# Side-chain replacements in a minibinder against D,D-heptose 1,7-bisphosphate phosphatase

The target is a bacterial D,D-heptose 1,7-bisphosphate phosphatase.

Target sequence: MAHRAVFLDRDGTINEEVGYVNHLDRFYLLPRSAKAIRLLNEHHYKTVVVTNQSGVARGYFPESLVEAVHKKMADLLEREGAHLDGIYYCPHHPHEGEPPYRQRCRCRKPATGLVEEAVRMLDLDLRGSYVVGDRGMDMEFAQAVGVMGVLVLTGYGRGEWEYLRDRWKVKPAYVAEDLYDAAQWIVEQDAK

Starting binder sequence: MNLKDYGLTFEEFYELDYDERSDFLYEYAFEELGVKPDSDPEEIRKAIFEIYKELKEDLEKKR

Predicted complex (target, then binder):
């Protein structure tokens, strides 16, 4: 049975946007992130993180740090009764760093390679699925995936919405105060 | 801050793809505004919002 999904940006959506999470201590959940993800879990959405982590390519931290951060993220969510069904990241950059990290790849958002992998691994149905993120790039990513995009005003979202939205190529379907507001809106679409 | 002195007009910025825009924002913040990747998150966000603000002001002055 194919499952609907919510594709989540990590930084600025689930955890506080800090520029680069280059230490485990710089990673902490936003106040309502666990509650949001639990709500999505309870309504049978697969919760799938898709994140660009170009700090690896730029030499700011190794992939082993990214993997440790993702373990911490999963553990913090589990303590609150929430879970993630998939966690995917791109460590590449098209112009920065050295091979193998410097490359043009299919996994760096707004390219859709990580979603394609998640669809295969988790048996996802993109109809009725969503992307949630804090930047205009996430709205273009949603369009590239073929789903509705939801903007959160946490992280960079308020600044991007206030200062840059006039030039956005793709507008969000909803503008949410945080991930919990986004999750409530998504669940409400089921009743329509 | 003046994006023209850095060699990029407002229109040229918006024609960049998202990878290039993101690169420009962080590179400018680090090289010209004096923040580092491990600076306080508020300082990094403030620097990037200042760039956002300048972009919006340039848009509003567009002829």
């Amino acid at each position: 049975m194919a499952h609907r999904a919510v594709f989540l940006d990590r930084d600025g959506t689930i955890n506080e946007e800090v520029g680069y999470v280059n230490h485990l201590d710089r990673f902490y959940l936003l106040p309502r992130s666990a509650k949001a993800i639990r709500l999505l879990n309870e309504h049978h959405y697969k919760t799938v993180v898709v994140t660009n982590q170009s700090g690896v390519a730029r030499g700011y931290f190794p992939e082993s740090l990214v993997e440790a951060v993702h373990k911490k993220m999963a553990d913090l969510l589990e303590r609150e009764g929430a879970h993630l069904d998939g966690i995917y990241y791109c460590p590449h950059h098209p112009h920065e760093g050295e091979p193998p990290y410097r490359q043009r790849c299919r996994c760096r958002k707004p390219a859709t390679g990580l979603v394609e992998e998640a669809v295969r691994m988790l048996d996802l149905d993109l109809r009725g699925s969503y992307v949630v993120g804090d930047r205009g790039m996430d709205m273009e990513f949603a369009q590239a995936v073929g789903v509705m995009g939801v903007l959160v005003l946490t992280g960079y979202g308020r600044g991007e919405w206030e200062y840059l939205r006039d030039r956005w190529k793709v507008k969000p379907a909803y503008v949410a105060e945080d991930l919990y507001d986004a999750a409530q809106w998504i669940v409400e679409q089921d009743a329509k | 801050m003046n994006l023209k002195d850095y060699g990029l007009t407002f229109e040229e910025f918006y024609e960049l793809d998202y990878d290039e825009r993101s690169d420009f924002l962080y590179e400018y913040a680090f090289e010209e505004l004096g923040v580092k990747p491990d600076s306080d998150p508020e300082e990094i966000r403030k620097a990037i919002f200042e760039i956002y603000k300048e972009l919006k002001e340039d848009l509003e002055k567009k002829r």

All structures and binding effects described here are computed, and however reasonable they look, none has been measured.

## 1. Y18F/L25N/P41Q

The replacements Y18F/L25N/P41Q are computed to be unfavorable, and the starting design remains the running best. In that design, binder Tyr18 rests against target Gly136 and Met137, Pro41 touches target Val18, and Leu25 has no consistent partner. The mutant removes a hydroxyl and makes two nonpolar positions polar. It cannot be placed reliably on the target, so the contacts do not reveal which change matters.

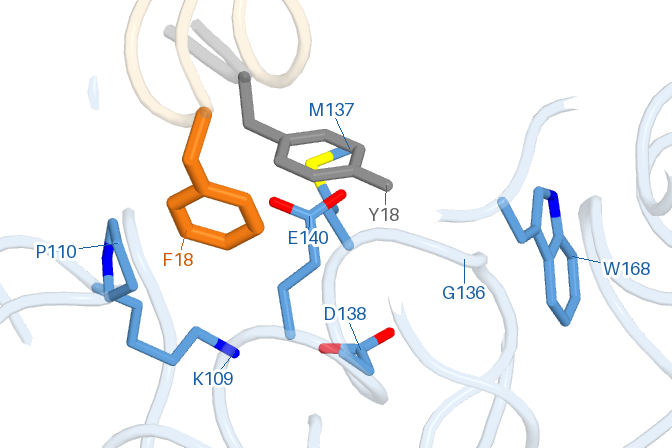
Y18F near target Gly136 and Met137, with the old side chain in gray, the new one in orange and target residues in blue. In every panel, a dashed line is a polar contact in that particular model; some don't hold up in repeat predictions, and the text doesn't count them.

## 2. Y18D/L59Y

With Y18D/L59Y the modelled interface improves, and this mutant becomes the running best. Binder residue 18 trades its contacts with target Gly136 and Met137 for a salt bridge to target Arg135, supported by a hydrogen bond from the binder's backbone. Tyr59, like the leucine before it, only grazes target Arg167.

The new charge pair is the likeliest source of the gain, though it is not tested alone. It appears to outweigh some repulsion, since binder Asp18 lies near target Glu160 and binder Arg21 near target Arg135.

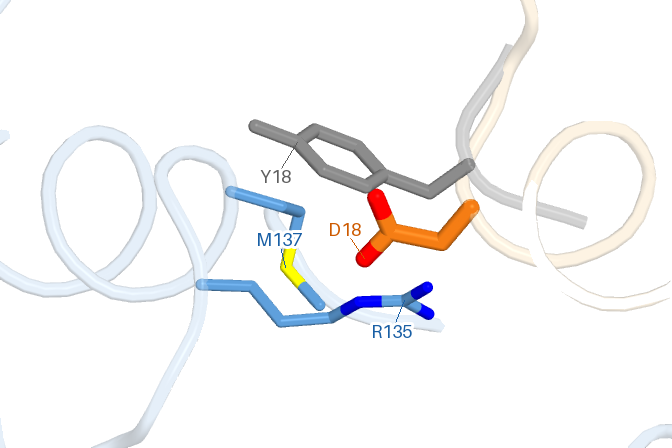
Y18D with target Arg135 and Met137, the old binder superimposed on the new pose.

## 3. D23E/P41E

D23E/P41E is inferior to the running best by the score. Binder Asp23 forms a salt bridge with target Arg58, while Pro41 nestles against target Glu16, Val18 and Tyr28. The mutant has no dependable binding geometry. A longer acid at 23 might fit poorly, or an acid at 41 might be repelled by target Glu16, but these possibilities cannot be separated.

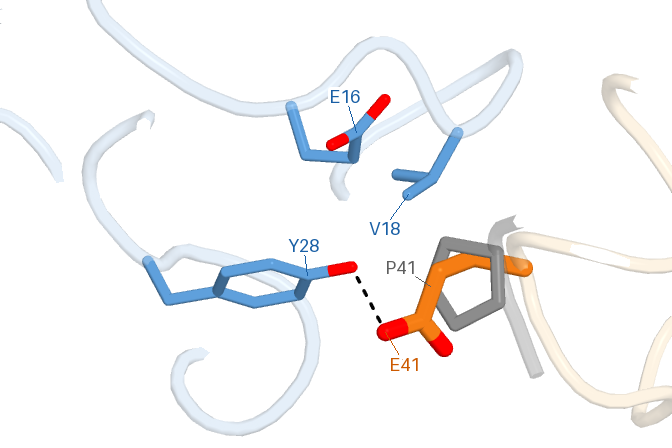
P41E with target Glu16, Val18 and Tyr28.

## 4. Y26E

Y26E is predicted to weaken binding and is not kept. Binder Tyr26 lies against target Val18 and Gly19 and hydrogen-bonds to Glu17 and the Gly19 backbone. Glutamate preserves the Gly19 interactions, but gives up Val18 and brings a negative charge close to Glu17. Repulsion and lost ring surface probably explain the result, which a new salt bridge from binder Glu15 to target Arg167 does not offset.

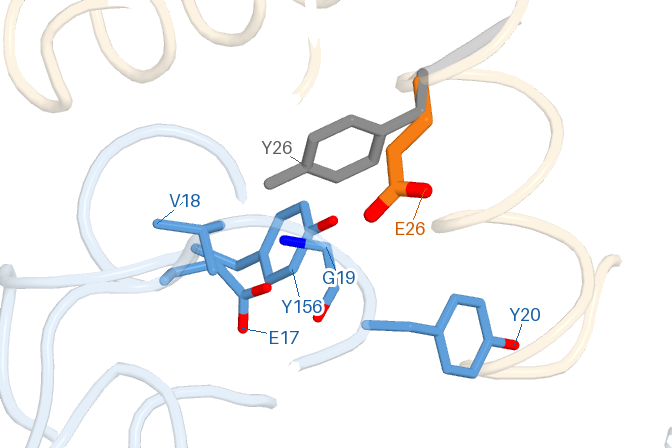
Y26E with target Glu17, Val18, Gly19, Tyr20 and Tyr156.

## 5. I48Y

I48Y brings a predicted gain and enters the running best. Both isoleucine and tyrosine contact target Tyr156, but a ring may offer that aromatic partner a broader surface. The neighbors adjust as well: binder Ile44 reaches target Val18, while binder Tyr26 loses Val18 and its hydrogen bonds to target Glu17 and Gly19. The benefit belongs to this one replacement, although the mixed contact changes explain it only in part.

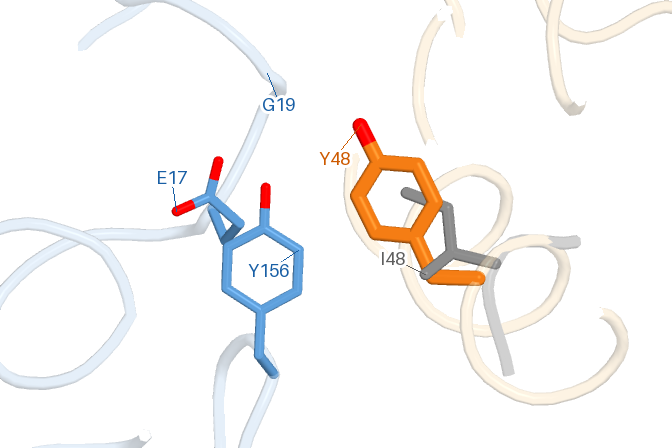
I48Y with target Glu17, Gly19 and Tyr156.

## 6. L25Q/R45A

The modelled interface deteriorates with L25Q/R45A, so the running best stands. Binder residue 25 still touches target Tyr156, but now presents a polar amide in place of a hydrocarbon. Alanine at 45 loses the arginine's salt bridge to target Glu16 and merely brushes Glu17. Either change could be costly, and new contacts elsewhere, including a hydrogen bond from binder Asp19 to target His93, do not compensate.

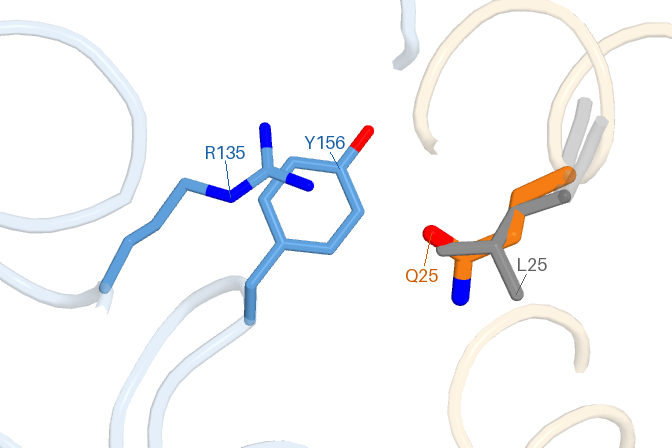
L25Q with target Arg135 and Tyr156.

## 7. F49Y/K56Y

F49Y/K56Y is superior by the score, and both replacements are carried forward. Binder Tyr49 keeps the phenylalanine's seat against target Arg158, Gly159, Glu162 and Tyr163, and adds hydrogen bonds to Glu162 and Tyr163. Binder Tyr56 stays against Tyr163 but forfeits the lysine's hydrogen bond to that residue's backbone and its salt bridge to target Asp166. Tyrosine plausibly suits this helical face by combining a flat ring with a polar tip, though the credit is shared between the two positions.

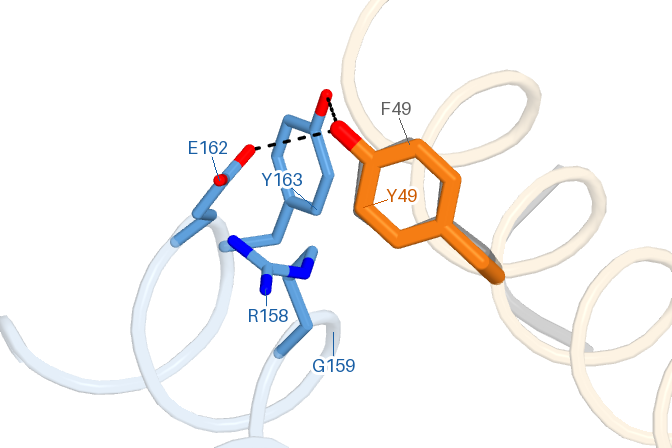
F49Y with target Arg158, Gly159, Glu162 and Tyr163.

## 8. R21Q

R21Q leaves predicted binding essentially unchanged and is not adopted here. Binder Arg21 forms a salt bridge with target Glu160 and touches Leu164, but sits near the like charge of target Arg135. Glutamine gives up both favorable contacts and replaces the repulsion with a hydrogen bond to Arg135. These effects seem roughly to cancel.

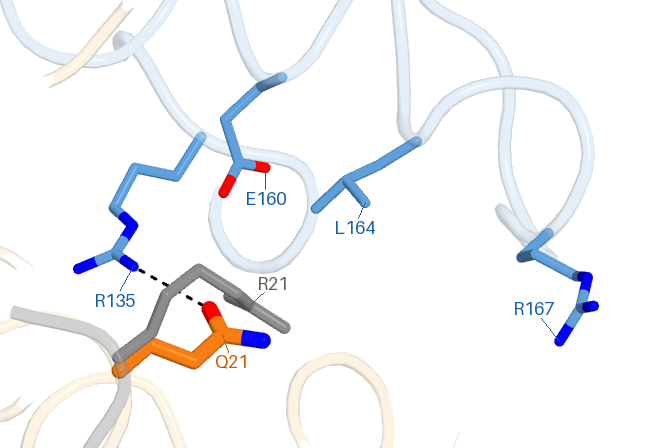
R21Q with target Arg135, Glu160, Leu164 and Arg167.

## 9. D19G/P41K

A large predicted loss follows D19G/P41K, and the mutant is discarded. In the running best, binder Asp19 hydrogen-bonds to target Ser54 and His93 and forms salt bridges with Arg58 and Arg108. Glycine has no side chain to sustain this network and also tends to destabilize helices. Lysine meanwhile replaces the compact proline that meets target Glu16, Val18 and Tyr28. No trustworthy pose emerges, so losing Asp19 is a plausible cause but not an isolated one.

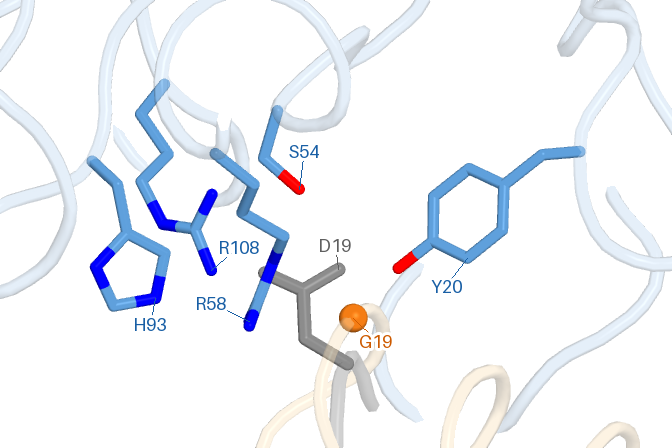
D19G with target Tyr20, Ser54, Arg58, His93 and Arg108.

## 10. Y14I/D38S

Y14I/D38S is computed to be about neutral, and the running best is retained. Binder Tyr14 leans on target Arg167 and hydrogen-bonds to it through the backbone. Isoleucine loses that bond but touches both Arg167 and Leu164, suggesting that a ring is dispensable here. Binder residue 38, in a loop, has no lasting target contact as either aspartate or serine.

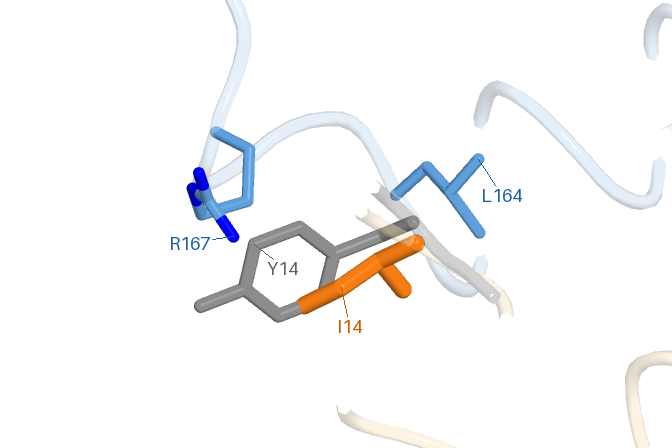
Y14I with target Leu164 and Arg167.

## 11. F10L/D23K

F10L/D23K is computed to be unfavorable and is set aside. Binder Leu10 keeps the phenylalanine's contact with target Leu164 and adds one with Arg167. The change at 23 is more drastic: aspartate hydrogen-bonds to target Tyr20 and pairs with Arg58, whereas lysine loses both interactions and confronts Arg58 with a positive charge. Binder Asp19 also loses its bridge to Arg58, although binder Glu20 gains one. The charge reversal is the more likely liability.

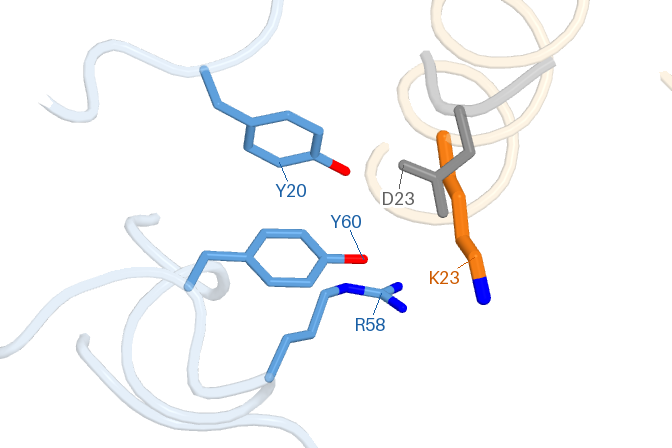
D23K with target Tyr20, Arg58 and Tyr60.

## 12. N2S/R21Q/I44F

N2S/R21Q/I44F is predicted to strengthen binding, and all three replacements join the running best. Binder residue 2 has no regular target contact before or after. Gln21 again exchanges the arginine's mixed interactions for a hydrogen bond to target Arg135. Phe44 takes over the isoleucine's contact with target Val18, which binder Tyr26 regains and Pro41 loses, and binder Arg45 now touches target Thr154.

Since R21Q alone was neutral, better nonpolar packing around Val18 is an attractive explanation. However, no mutant separates Phe44 from its companions.

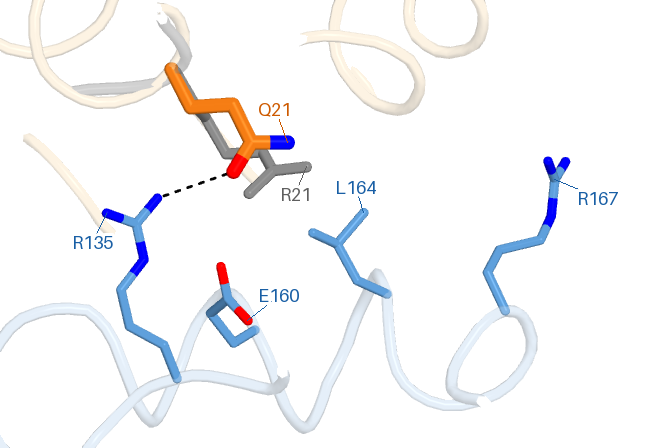
R21Q with target Arg135, Glu160, Leu164 and Arg167.

## 13. R45H/Y49F

With R45H/Y49F the modelled interface deteriorates sharply, and neither replacement is kept. Binder His45 hydrogen-bonds to target Glu16 and the Glu17 backbone, but lacks the arginine's salt bridge to Glu16 and its contact with Thr154. Phe49 covers the same surface as tyrosine without the hydrogen bonds to target Glu162 and Tyr163. Binder Tyr52 also loses its hydrogen bond to target Glu160. Together with mutants 6 and 7, this suggests that both the charge at 45 and the hydroxyl at 49 are useful.

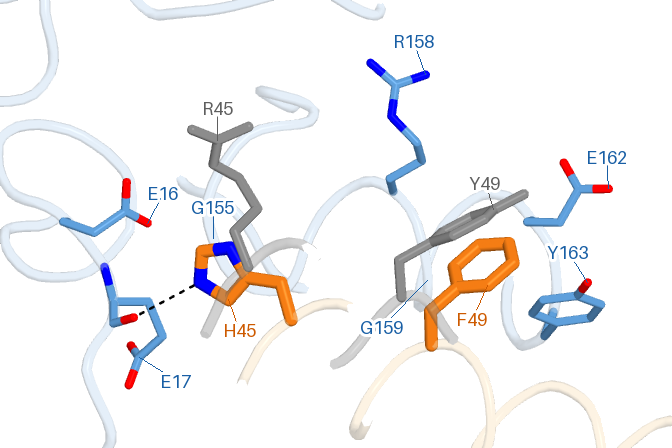
R45H/Y49F with target Glu16, Glu17, Gly155, Arg158, Gly159, Glu162 and Tyr163.

## 14. E11D

E11D makes no appreciable difference to the score, so glutamate stays. Binder Glu11 has no persistent partner, whereas aspartate forms a salt bridge with target Arg167. Elsewhere, binder Tyr26 slips away from target Val18. The two effects may balance, or the new bridge may be too exposed to water to contribute much.

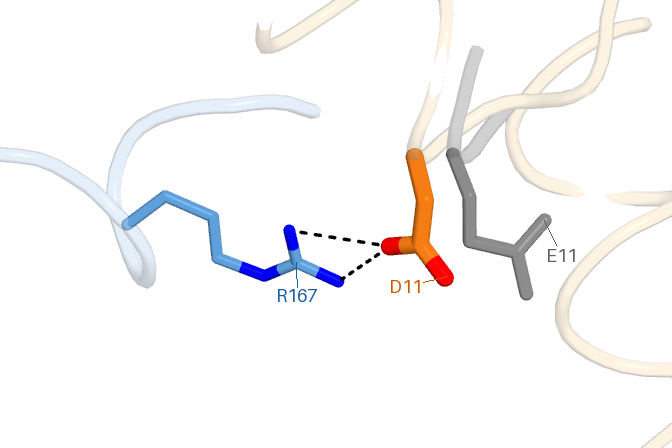
E11D with target Arg167.

## 15. L8V/K46E

Neither a predicted gain nor a loss comes from L8V/K46E, and the running best is unchanged. Binder residue 8, in a loop, and residue 46, in the last helix, make no stable target contact in either form. This probably explains why even a charge reversal is tolerated.

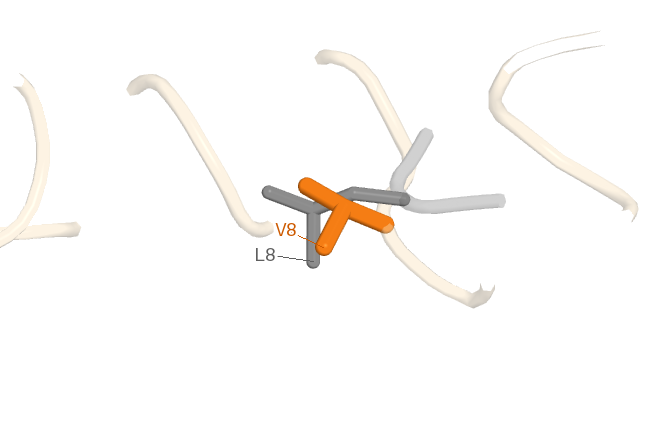
L8V, with no target residue near enough to be drawn.

## 16. D23H/P37Y/P41I

D23H/P37Y/P41I is far inferior by the score and is dropped. Binder His23 keeps the hydrogen bond to target Tyr20 and lies against Arg58 and Tyr60, but the salt bridge to Arg58 is gone. Tyr37 preserves the proline's backbone hydrogen bond to target Arg26, and Ile41 adds target Val18 to the existing contacts with Glu16 and Tyr28. Elsewhere, binder Ser22 loses its hydrogen bond to target Tyr156.

The missing charge pair may matter, as may the removal of two prolines that restrain the binder's backbone. Their shares cannot be distinguished.

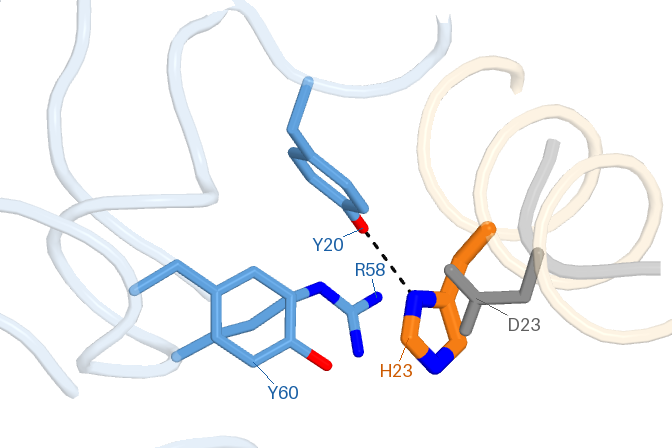
D23H with target Tyr20, Arg58 and Tyr60.

## 17. F10L

F10L is on a par with the running best by the score and is not adopted. Leucine and phenylalanine both contact target Leu164. Binder Phe13 gains a contact with that residue, while binder Tyr59 loses a hydrogen bond to target Arg167. This tolerance points to D23K as the cause of the predicted loss in mutant 11, although the background sequences differ somewhat.

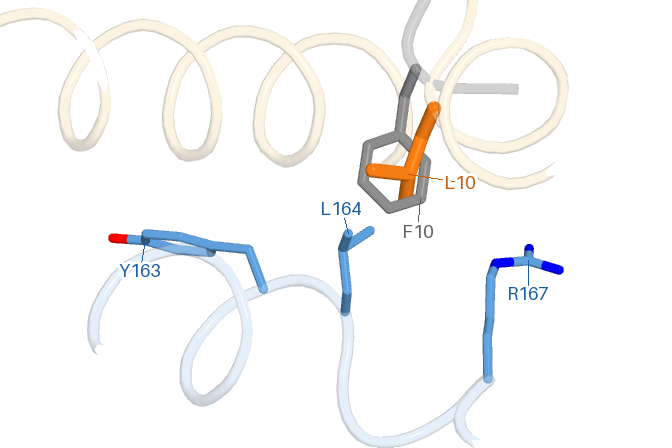
F10L with target Tyr163, Leu164 and Arg167.

## The resulting design

The best design overall is mutant 12, which carries N2S/Y18D/R21Q/I44F/I48Y/F49Y/K56Y/L59Y. It is far superior to the starting design by the score, and its interface is predicted with confidence.

Final binder sequence: MSLKDYGLTFEEFYELDDDEQSDFLYEYAFEELGVKPDSDPEEFRKAYYEIYKELYEDYEKKR

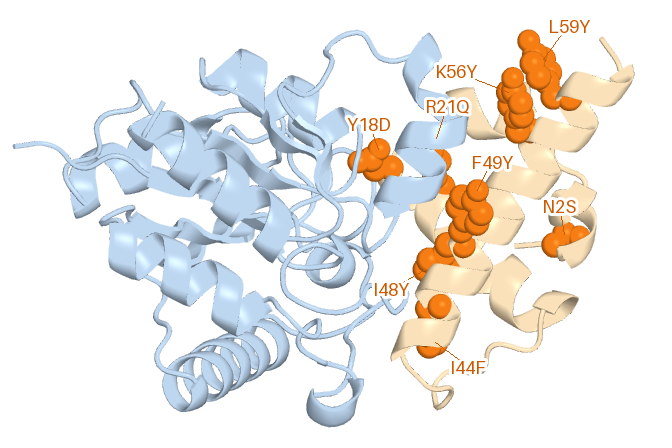
The whole final complex, with the target in pale blue, the binder in pale orange and side chains that differ from the start as orange spheres.

## What the predictions favor against this target

The predictions favor acids on the binder's third helix, facing the target's arginines: Asp18 for Arg135, Asp19 for Arg108 and nearby Ser54, and Asp23 for Arg58 and Tyr20. On the fourth helix, they favor a positive charge at 45, where arginine pairs with target Glu16.

Aromatic side chains carry much of the remaining interface. Binder Tyr26 and Phe44 cover target Val18, and Tyr48 joins Leu25 against target Tyr156. Binder Tyr49, Tyr52 and Tyr56 lie along the helix bearing target Tyr163, with the first two also hydrogen-bonding to target Glu162 and Glu160, respectively. Among the favorable replacements, only I48Y is tested alone.

The clearest thing to avoid is an acid at binder position 26, beside target Glu17. Replacing binder Asp19, Asp23, Leu25, Pro41 or Arg45, or removing the Tyr49 hydroxyl, accompanies a predicted loss each time, though always alongside other changes. Binder positions 8, 10, 11, 14, 21, 38 and 46 tolerate the alternatives tried, and an added contact there need not bring a predicted gain.